# Substitutions in a minibinder against a PucR family transcriptional regulator

The target is a PucR family transcriptional regulator from Actinomycetes, possibly a single domain of it.

Target sequence: MVRGVPDDALRRALDDLPHLMLRRGDDHYLLGPPALGPAVAAVPGVAAGMSRPFPPGESLRVAQREAAWAATHAAESGRGLVTYGDDTTGRWLPEDPATLTALVEYVLGKVLAYDEAHNSYLLASVRTWLEHNRHMREAATALHIHPNTLAYRLRRFSELSGRDLDSSAAFAEVWLAIRAARQLGLHN

Starting binder sequence: DSEELEKWIFSIFEQAYNLVADTDVTKEQLEAEGMKIMAQVLAAASRSKGSDRDTLLSVLGDFFNYFAYYAREIEAEDAAGVKHKRRYR

Predicted complex (target, then binder):
Amino acid sequence: MVRGVPDDALRRALDDLPHLMLRRGDDHYLLGPPALGPAVAAVPGVAAGMSRPFPPGESLRVAQREAAWAATHAAESGRGLVTYGDDTTGRWLPEDPATLTALVEYVLGKVLAYDEAHNSYLLASVRTWLEHNRHMREAATALHIHPNTLAYRLRRFSELSGRDLDSSAAFAEVWLAIRAARQLGLHN
Amino acid sequence: DSEELEKWIFSIFEQAYNLVADTDVTKEQLEAEGMKIMAQVLAAASRSKGSDRDTLLSVLGDFFNYFAYYAREIEAEDAAGVKHKRRYR
């Protein structure tokens, strides 16, 4: 998804690359090979979001949402191109430690206090679950626990944070806060 | 309505991607199936007016270039062994 550039400038930059494009107001959705990313990023003033690699046979709706989310963060951070799920996504977070601390406290504060007070692993459990695309069995295996234990930890996390992890908004908040905690060195 | 048109356009983008990503597709199959996709877009454009028609004609041009590119890539890949490339949005 590409924002804030004229249609002609965008088409000129993509002239030699295969692409399918849909204009939606001031936004452009592009579908094509990975080379589109660098080509789009080279357009002056662009704010663009790019999905994870999209396997054939899967719905474009997921890729569309990933690209839209990444484009919003590109616009907010002043970066030309943001890729969903890239390790560089942490670079569009504020770098100011006080701001990162406020985000972590706002989302994870009660969870961190609980983990410290009870020597528990709610944060690590949710992080691992998210890293395994919310697949309970894979995440439980990675944590060396039973799936029932992971289910309990996710429920406890939701109760403490006040966030429903089945909600897309809560998912985004929790993911951002976990990445902010990593930038602050709050592992495990 | 433009939301329904957008959903339909993304569905045919999905069809086009699945076609070009098929490592078993021949140049002739790609051209034939690509022509069917473009015929659907043209039929939709003929039923449309204003900005919807302009959007569909732009999409039609994109499909023509898209399928032409991958047809040439299949000819080249027969000697080079390159599979489909991942795409970004």

All structures and all judgments of binding that follow come from computation, and none from experiment.

## The C-terminal loop

The first variant changes binder Asn18 to Ala and Tyr88 to Phe. Asn18, in helix 1, hydrogen-bonds to the backbone of target Gly57, while Tyr88, in the C-terminal loop, only grazes target Leu31, Gly32, Pro33 and Pro53. The calculation favors the pair, which becomes the baseline, the design on which further substitutions are made and judged. Ala18 gives up the hydrogen bond, but Phe88 settles against target Pro53 and Phe54, and binder Tyr17 gains contact with target Pro55. Better nonpolar packing may explain the gain, although neither substitution can be credited alone.

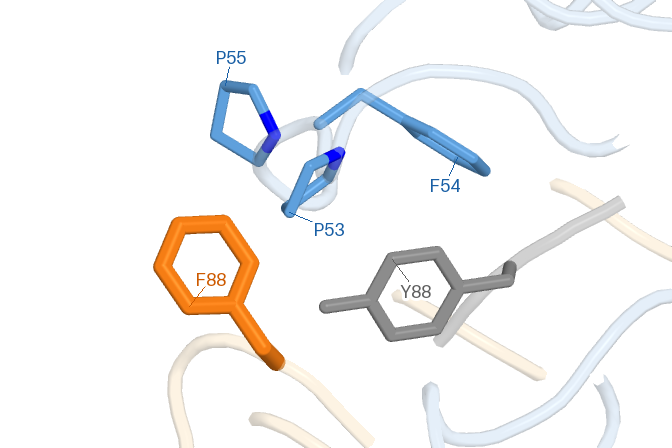
Tyr88 to Phe beside target Pro53, Phe54 and Pro55, with the old binder laid onto the new pose, the old side chain gray, the new one orange and target residues blue. Dashes in these pictures mark polar contacts in a single prediction; the discussion ignores those that don't recur across predictions.

Binder Arg89, the terminal residue, lightly touches target Gly32 and Pro33 and is next changed to Gln. Predicted affinity is higher, and Gln89 joins the baseline. It lies against target Pro34, Met50, Arg52 and Pro53, hydrogen-bonds to the Ser51 backbone and pairs its own backbone with that of Gly32. Binder Phe88 also gains packing on target Leu31 and a backbone hydrogen bond with Phe54. The shorter, neutral amide seems to let the whole tail sit closer.

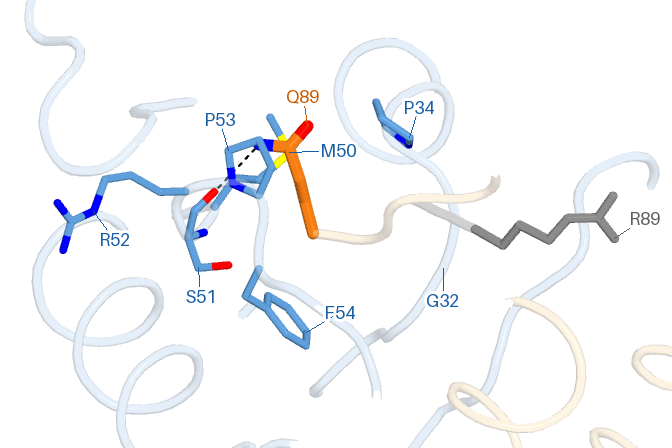
Arg89 to Gln, with the old binder laid onto the new pose, among target Gly32, Pro34 and Met50 through Phe54.

## The salt bridges and the chain terminus

Glu6 to Asp and Asp62 to Tyr alter two acidic binder residues. Glu6, in helix 1, contacts target Leu22 and forms a salt bridge with Arg24; Asp62, in helix 3, forms one with target Arg11 and hydrogen-bonds to the Met21 backbone. This variant is strongly disfavored by the calculation. Asp6 preserves the contacts of Glu6, whereas Tyr62 trades its polar bonds for packing on target His19 and Met21. Binder Ser58 also loses its hydrogen bond to target Arg11. Disruption around Arg11 is the likelier cause, and a new bond from binder Thr55 to target Arg24 does not compensate.

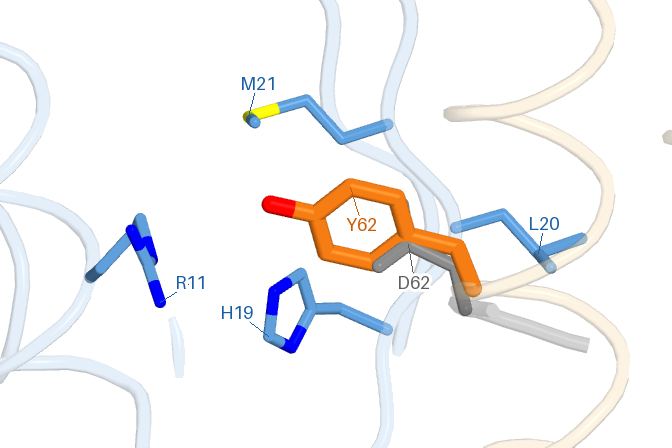
Asp62 to Tyr beside target Arg11, His19, Leu20 and Met21.

Binder Phe63, which rests on target Leu20, is changed to Leu, together with Gln89 to Lys at the contact around target Ser51. Predicted affinity is lower, so the baseline stands. Leu63 still reaches Leu20. Lys89 retains target Gly32 and Met50 but loses Pro34, Ser51, Arg52 and Pro53, and the backbone bond between binder Phe88 and target Phe54 disappears. These losses point to the tail as the probable source of the decline.

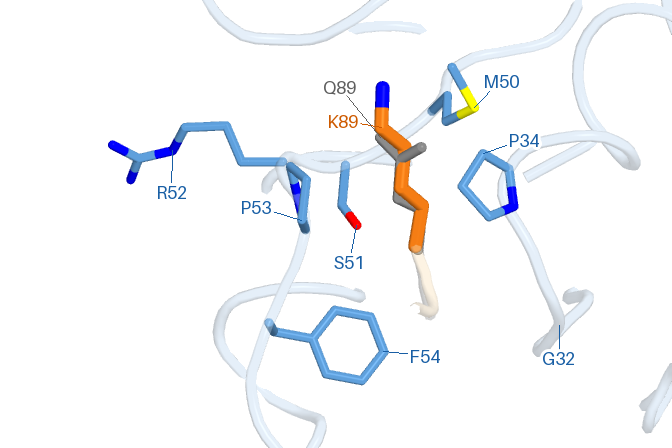
Gln89 to Lys with target Gly32, Pro34 and Met50 through Phe54.

Another variant combines binder Thr23 to Ile, at a loop position with no stable target contact, with Gln89 to Arg, at the residue bonded to target Gly32 and Ser51. The calculation disfavors it. Ile23 likewise makes no lasting contact, Arg89 merely brushes target Leu31, Gly32 and Pro33, and binder Phe88 loses its Leu31 packing and its bond to Phe54. The benefit of glutamine appears simply to be undone.

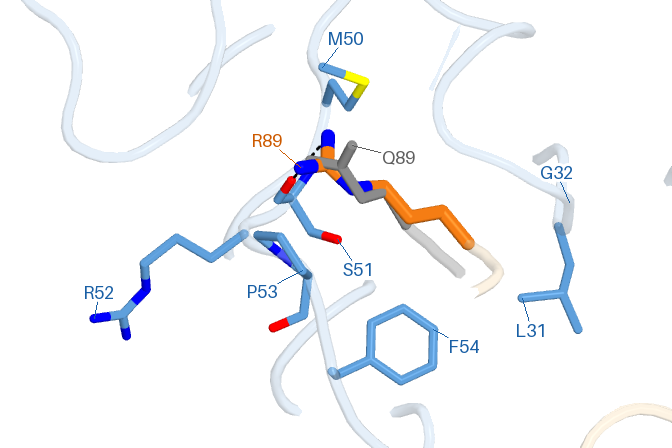
Gln89 to Arg near target Leu31, Gly32 and Met50 through Phe54.

The same Gln89 to Arg substitution is then paired with binder Glu6 to Val, at the salt bridge to target Arg24. The result is a lower predicted affinity. Val6 still touches target Leu22 and Arg24 but has no charge to offer. Arg89 here keeps the backbone bond with target Gly32, bonds to the Leu30 backbone and lies against Leu31 and Phe54. Loss of the salt bridge, of the glutamine's contacts around Ser51, or of both could be responsible.

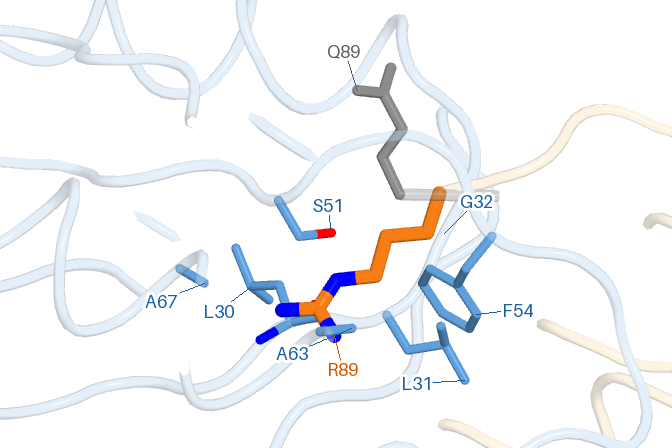
Gln89 to Arg with target Leu30, Leu31, Gly32, Ser51 and Phe54.

Binder Gln89 to Asp, made alone, replaces the amide that lies among target Pro34, Met50, Arg52 and Pro53. It is disfavored, and Gln89 stays. The binder shifts its pose, Asp89 makes only glancing contact with target Met1 and Ala68, and binder Phe88 loses its packing on target Gly32 and its bond to Phe54. Since Arg, Lys and Asp have all fared worse, this site seems to prefer a neutral polar side chain to either charge.

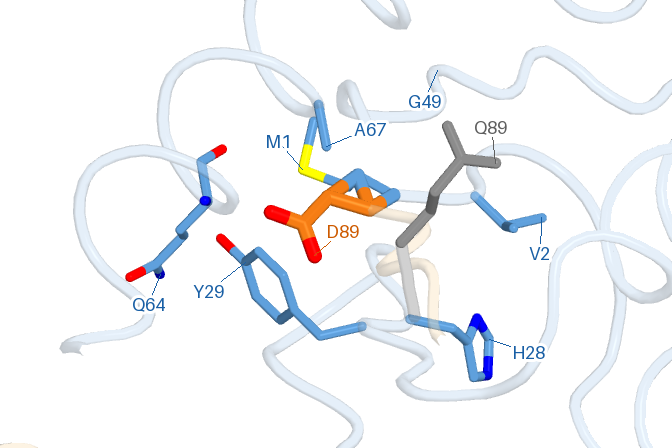
Gln89 to Asp, with the old binder laid onto the new pose, near target Met1, Val2, His28, Tyr29, Gly49, Gln64 and Ala67.

## The helical face and the adjoining loop

In binder helix 3, Ser58 hydrogen-bonds to target Arg11 and Phe63 contacts target Leu20. Changing both Ser58 and Phe63 to Trp gives a far lower predicted affinity. No reliable bound arrangement emerges, so new contacts cannot be assigned. The bulky indole rings may be too large to fit between this helix and the target.

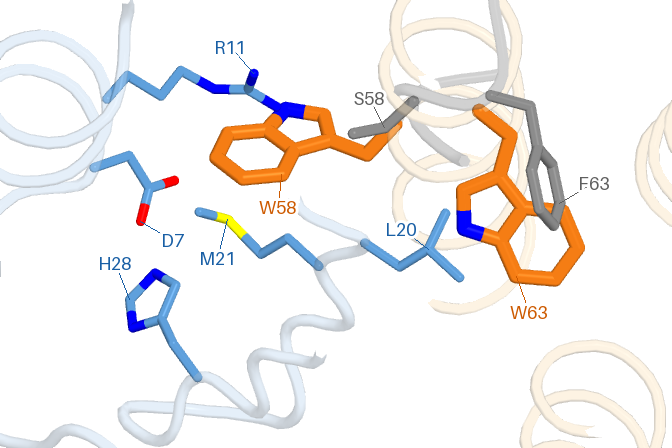
Ser58 to Trp and Phe63 to Trp with target Asp7, Arg11, Leu20, Met21 and His28.

Ile9 to Phe and Phe63 to Lys replace binder residues that lie on target Leu22 and Leu20, respectively. The calculation strongly disfavors the combination and cannot place the binder with confidence. A charged amine against leucine would be costly to bury, and a larger ring at position 9 might crowd the target strand, but the two effects cannot be separated.

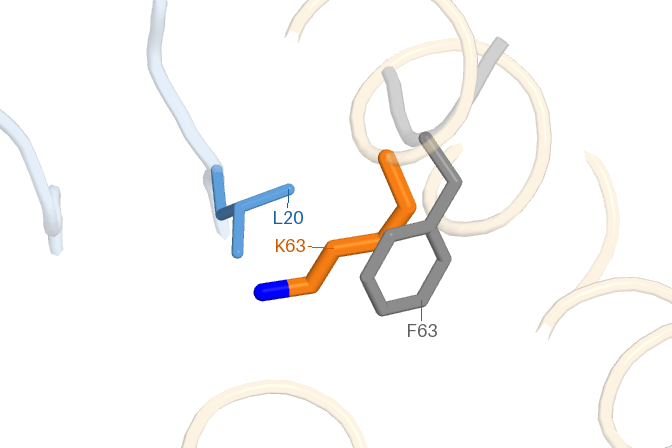
Phe63 to Lys beside target Leu20, with the variant laid onto the earlier design's pose.

Phe13 to Tyr and Phe88 to Tyr each add a hydroxyl to a binder ring. Phe13 covers target Leu20, Met21 and Leu22, while Phe88 lies on target Leu31, Gly32 and Pro33 and shares a backbone bond with Phe54. Predicted affinity falls below that of the baseline. Tyr13 keeps Leu20, reaches Leu31 and bonds to the Met21 backbone, but leaves Leu22; Tyr88 retains its predecessor's contacts and adds packing on Phe54. A polar group in the hydrophobic patch under position 13 is a plausible, unproven cause.

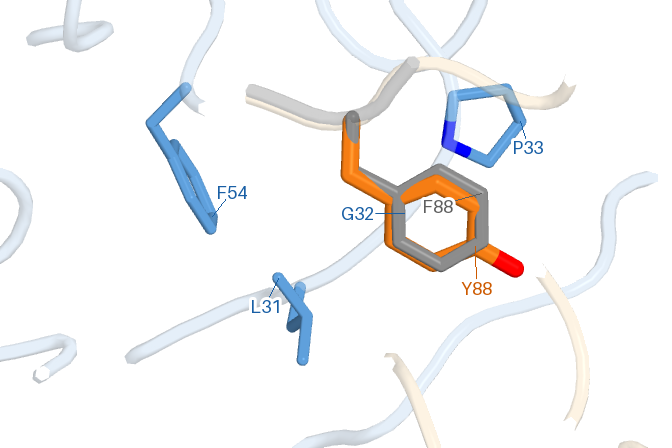
Phe88 to Tyr against target Leu31, Gly32, Pro33 and Phe54.

Binder Ser58 to His alters a hydrogen-bond partner of target Arg11, and the accompanying Phe88 to Ile replaces the ring on target Leu31, Gly32 and Pro33. The variant is disfavored. His58 scarcely reaches Arg11, while Ile88 keeps the backbone bond and exchanges packing on Pro33 for Phe54. The lost bond to Arg11 may matter most, although the altered loop could contribute.

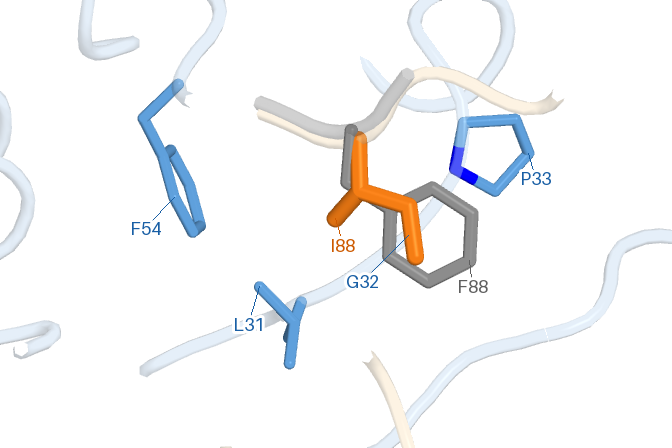
Phe88 to Ile against target Leu31, Gly32, Pro33 and Phe54.

The next substitutions are binder Thr55 to Ile and Asp62 to Leu. Thr55 only skims target Leu22, whereas Asp62 engages target Arg11 and the Met21 backbone. Predicted affinity is far lower, and the model finds no dependable pose. Leucine resembles aspartate in shape but can make neither polar interaction. Together with the Tyr62 variant, this suggests that the carboxylate is important, though it is never replaced alone.

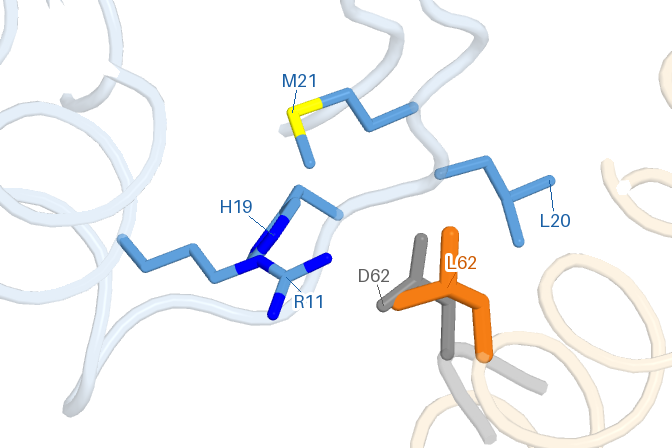
Asp62 to Leu beside target Arg11, His19, Leu20 and Met21.

## The hydrophobic patch and its margins

Binder Asp1, which has no persistent target contact, is changed to Met, along with Phe63 to Leu over target Leu20. The calculation favors this variant, and both substitutions enter the baseline. Binder Met1 now lies on target Leu22, which binder Glu6 ceases to touch, and Leu63 maintains the Leu20 contact. Methionine may give Leu22 a better nonpolar partner. Leu63 is at least tolerated here, which supports attributing the earlier decline of the Leu63 and Lys89 pair to the lysine.

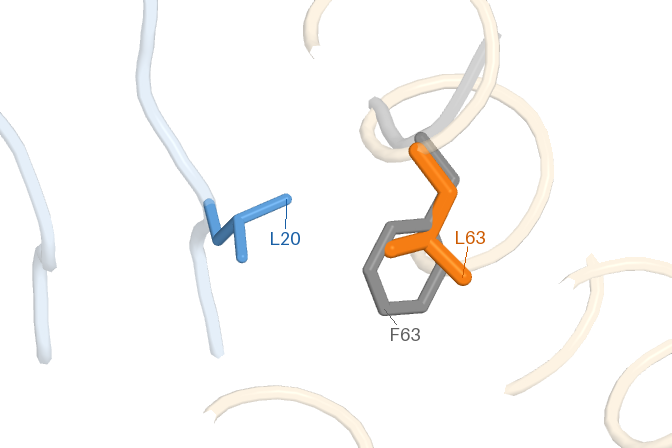
Phe63 to Leu beside target Leu20.

Tyr66 to Glu changes a single binder residue in helix 3, one that spans target Pro18, His19 and Leu20. It is strongly disfavored, leaving no trustworthy model of the complex. The broad aromatic ring probably supplies packing that a flexible, charged side chain cannot, and glutamate would have to shed water to lie against the proline and leucine.

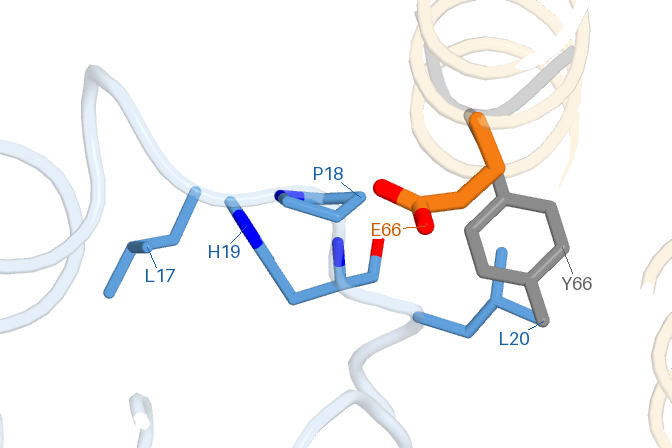
Tyr66 to Glu near target Leu17, Pro18, His19 and Leu20, with the variant laid onto the earlier design's pose.

Binder Lys7 sits near the like charge of target Arg61 in the current baseline, and Lys7 to Asp reverses its sign. Predicted affinity is essentially unchanged, so Lys7 is retained. Asp7 does form a salt bridge with Arg61, and binder Arg87 gains contact with target Pro55, but binder Phe10 loses target Tyr29. These changes may cancel, or the ion pair may be worth little in competition with water.

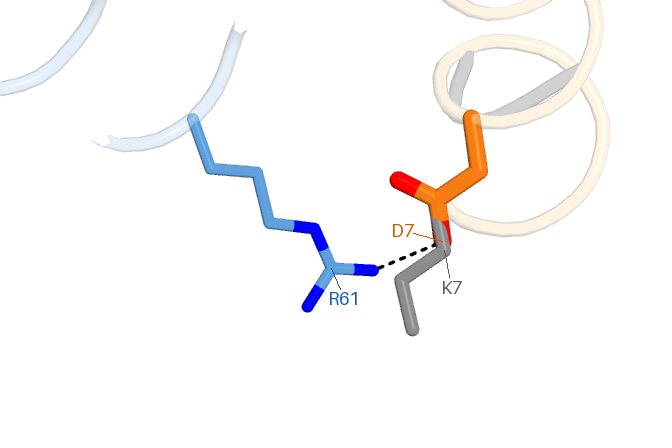
Lys7 to Asp beside target Arg61.

Phe88 to Ala and Gln89 to Arg are made together in the binder's tail. Phe88 contacts target Leu31, Gly32 and the Phe54 backbone, and Gln89 contacts target Gly32, Pro34, Met50, Ser51 and Pro53. The calculation disfavors the pair. Ala88 has no stable partner, and Arg89 only grazes target Leu30, Leu31, Met50 and Ser51, suggesting that the tail has largely let go.

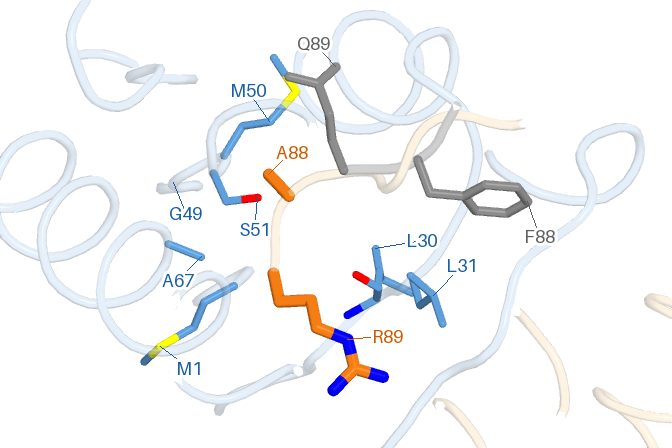
Phe88 to Ala and Gln89 to Arg, with the old binder laid onto the new pose, near target Leu30, Leu31, Met50 and Ser51.

Binder Phe64 to Arg, at a helix 3 position without steady target contact, is combined with Phe88 to Tyr, at the ring lying on target Leu31 and Gly32. Predicted affinity rises, and both are carried forward. Arg64 also makes no regular contact, while Tyr88 moves to target Pro55 and Pro56 and gives up its backbone bond with Phe54. The contacts do not clearly explain the gain. Given the earlier results with Tyr88, its value appears to depend on the substitutions that accompany it.

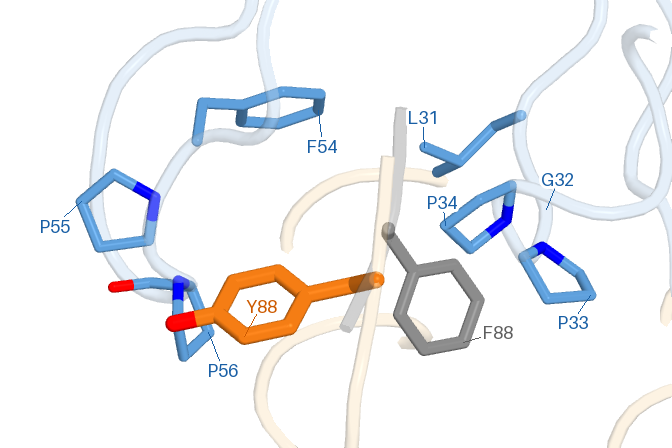
Phe88 to Tyr with target Leu31 through Pro34, Phe54, Pro55 and Pro56.

Phe13 to Arg and Tyr69 to Ile replace two binder aromatics, the first covering target Leu20, Met21 and Leu22 and the second resting on target Pro18. Predicted affinity is far lower, with no credible pose, and the baseline is kept. Placing a charge on the hydrophobic strand is the likely cause, though loss of the ring over Pro18 may add to it.

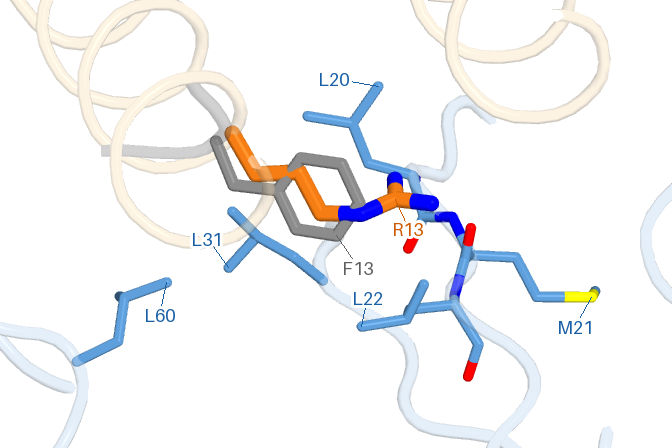
Phe13 to Arg among target Leu20, Met21, Leu22, Leu31 and Leu60, with the variant laid onto the earlier design's pose.

## The interface as a whole

The best design carries Asp1 to Met, Asn18 to Ala, Phe63 to Leu, Phe64 to Arg and Arg89 to Gln, with position 88 restored to Tyr. Its interface is confidently modelled, and its predicted affinity is far higher than that of the start.

Final binder sequence: MSEELEKWIFSIFEQAYALVADTDVTKEQLEAEGMKIMAQVLAAASRSKGSDRDTLLSVLGDLRNYFAYYAREIEAEDAAGVKHKRRYQ

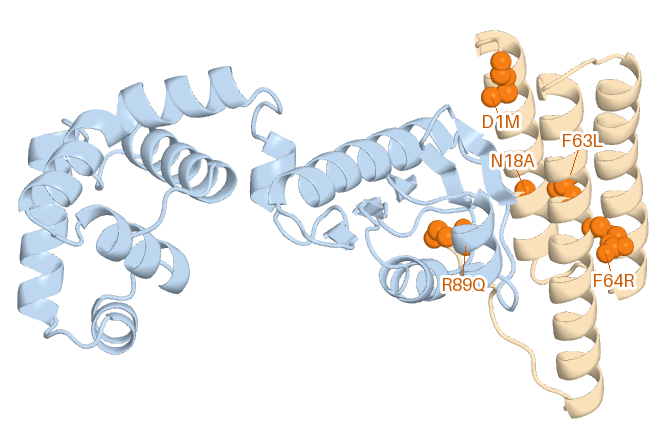
The final complex, with the target pale blue, the binder pale orange and side chains that differ from the start as orange spheres.

The predictions favor nonpolar cover for the target surface from Pro18 to Leu22. Binder Met1, Ile9, Phe10 and Phe13 surround Leu22; binder Phe13, Leu63 and Tyr66 cover Leu20; and binder Tyr66, Tyr69 and Tyr70 meet Pro18. Position 63 accepts Phe or Leu, but every variant with a charge at 13, 63 or 66 is strongly disfavored, with only Glu66 tested alone. Paired tryptophans at 58 and 63 are also best avoided.

Around this patch, the favored designs keep Asp62 and the small Ser58 directed at target Arg11, and an acid at position 6 for target Arg24. An added salt bridge to target Arg61 brings no predicted benefit. Binder Glu14 and Tyr17 bond to the backbones of target Leu60 and Phe54, respectively, although no variant tests them.

In the binder's tail, the calculation favors Phe or Tyr at position 88 and Gln at 89 over Arg, Lys or Asp. The tail's exact placement is less certain, since in the final model Gln89 lies on target Gly32 and Pro33 and itself makes the backbone bond with Phe54. In both arrangements, the predictions favor an aromatic ring followed by a neutral amide.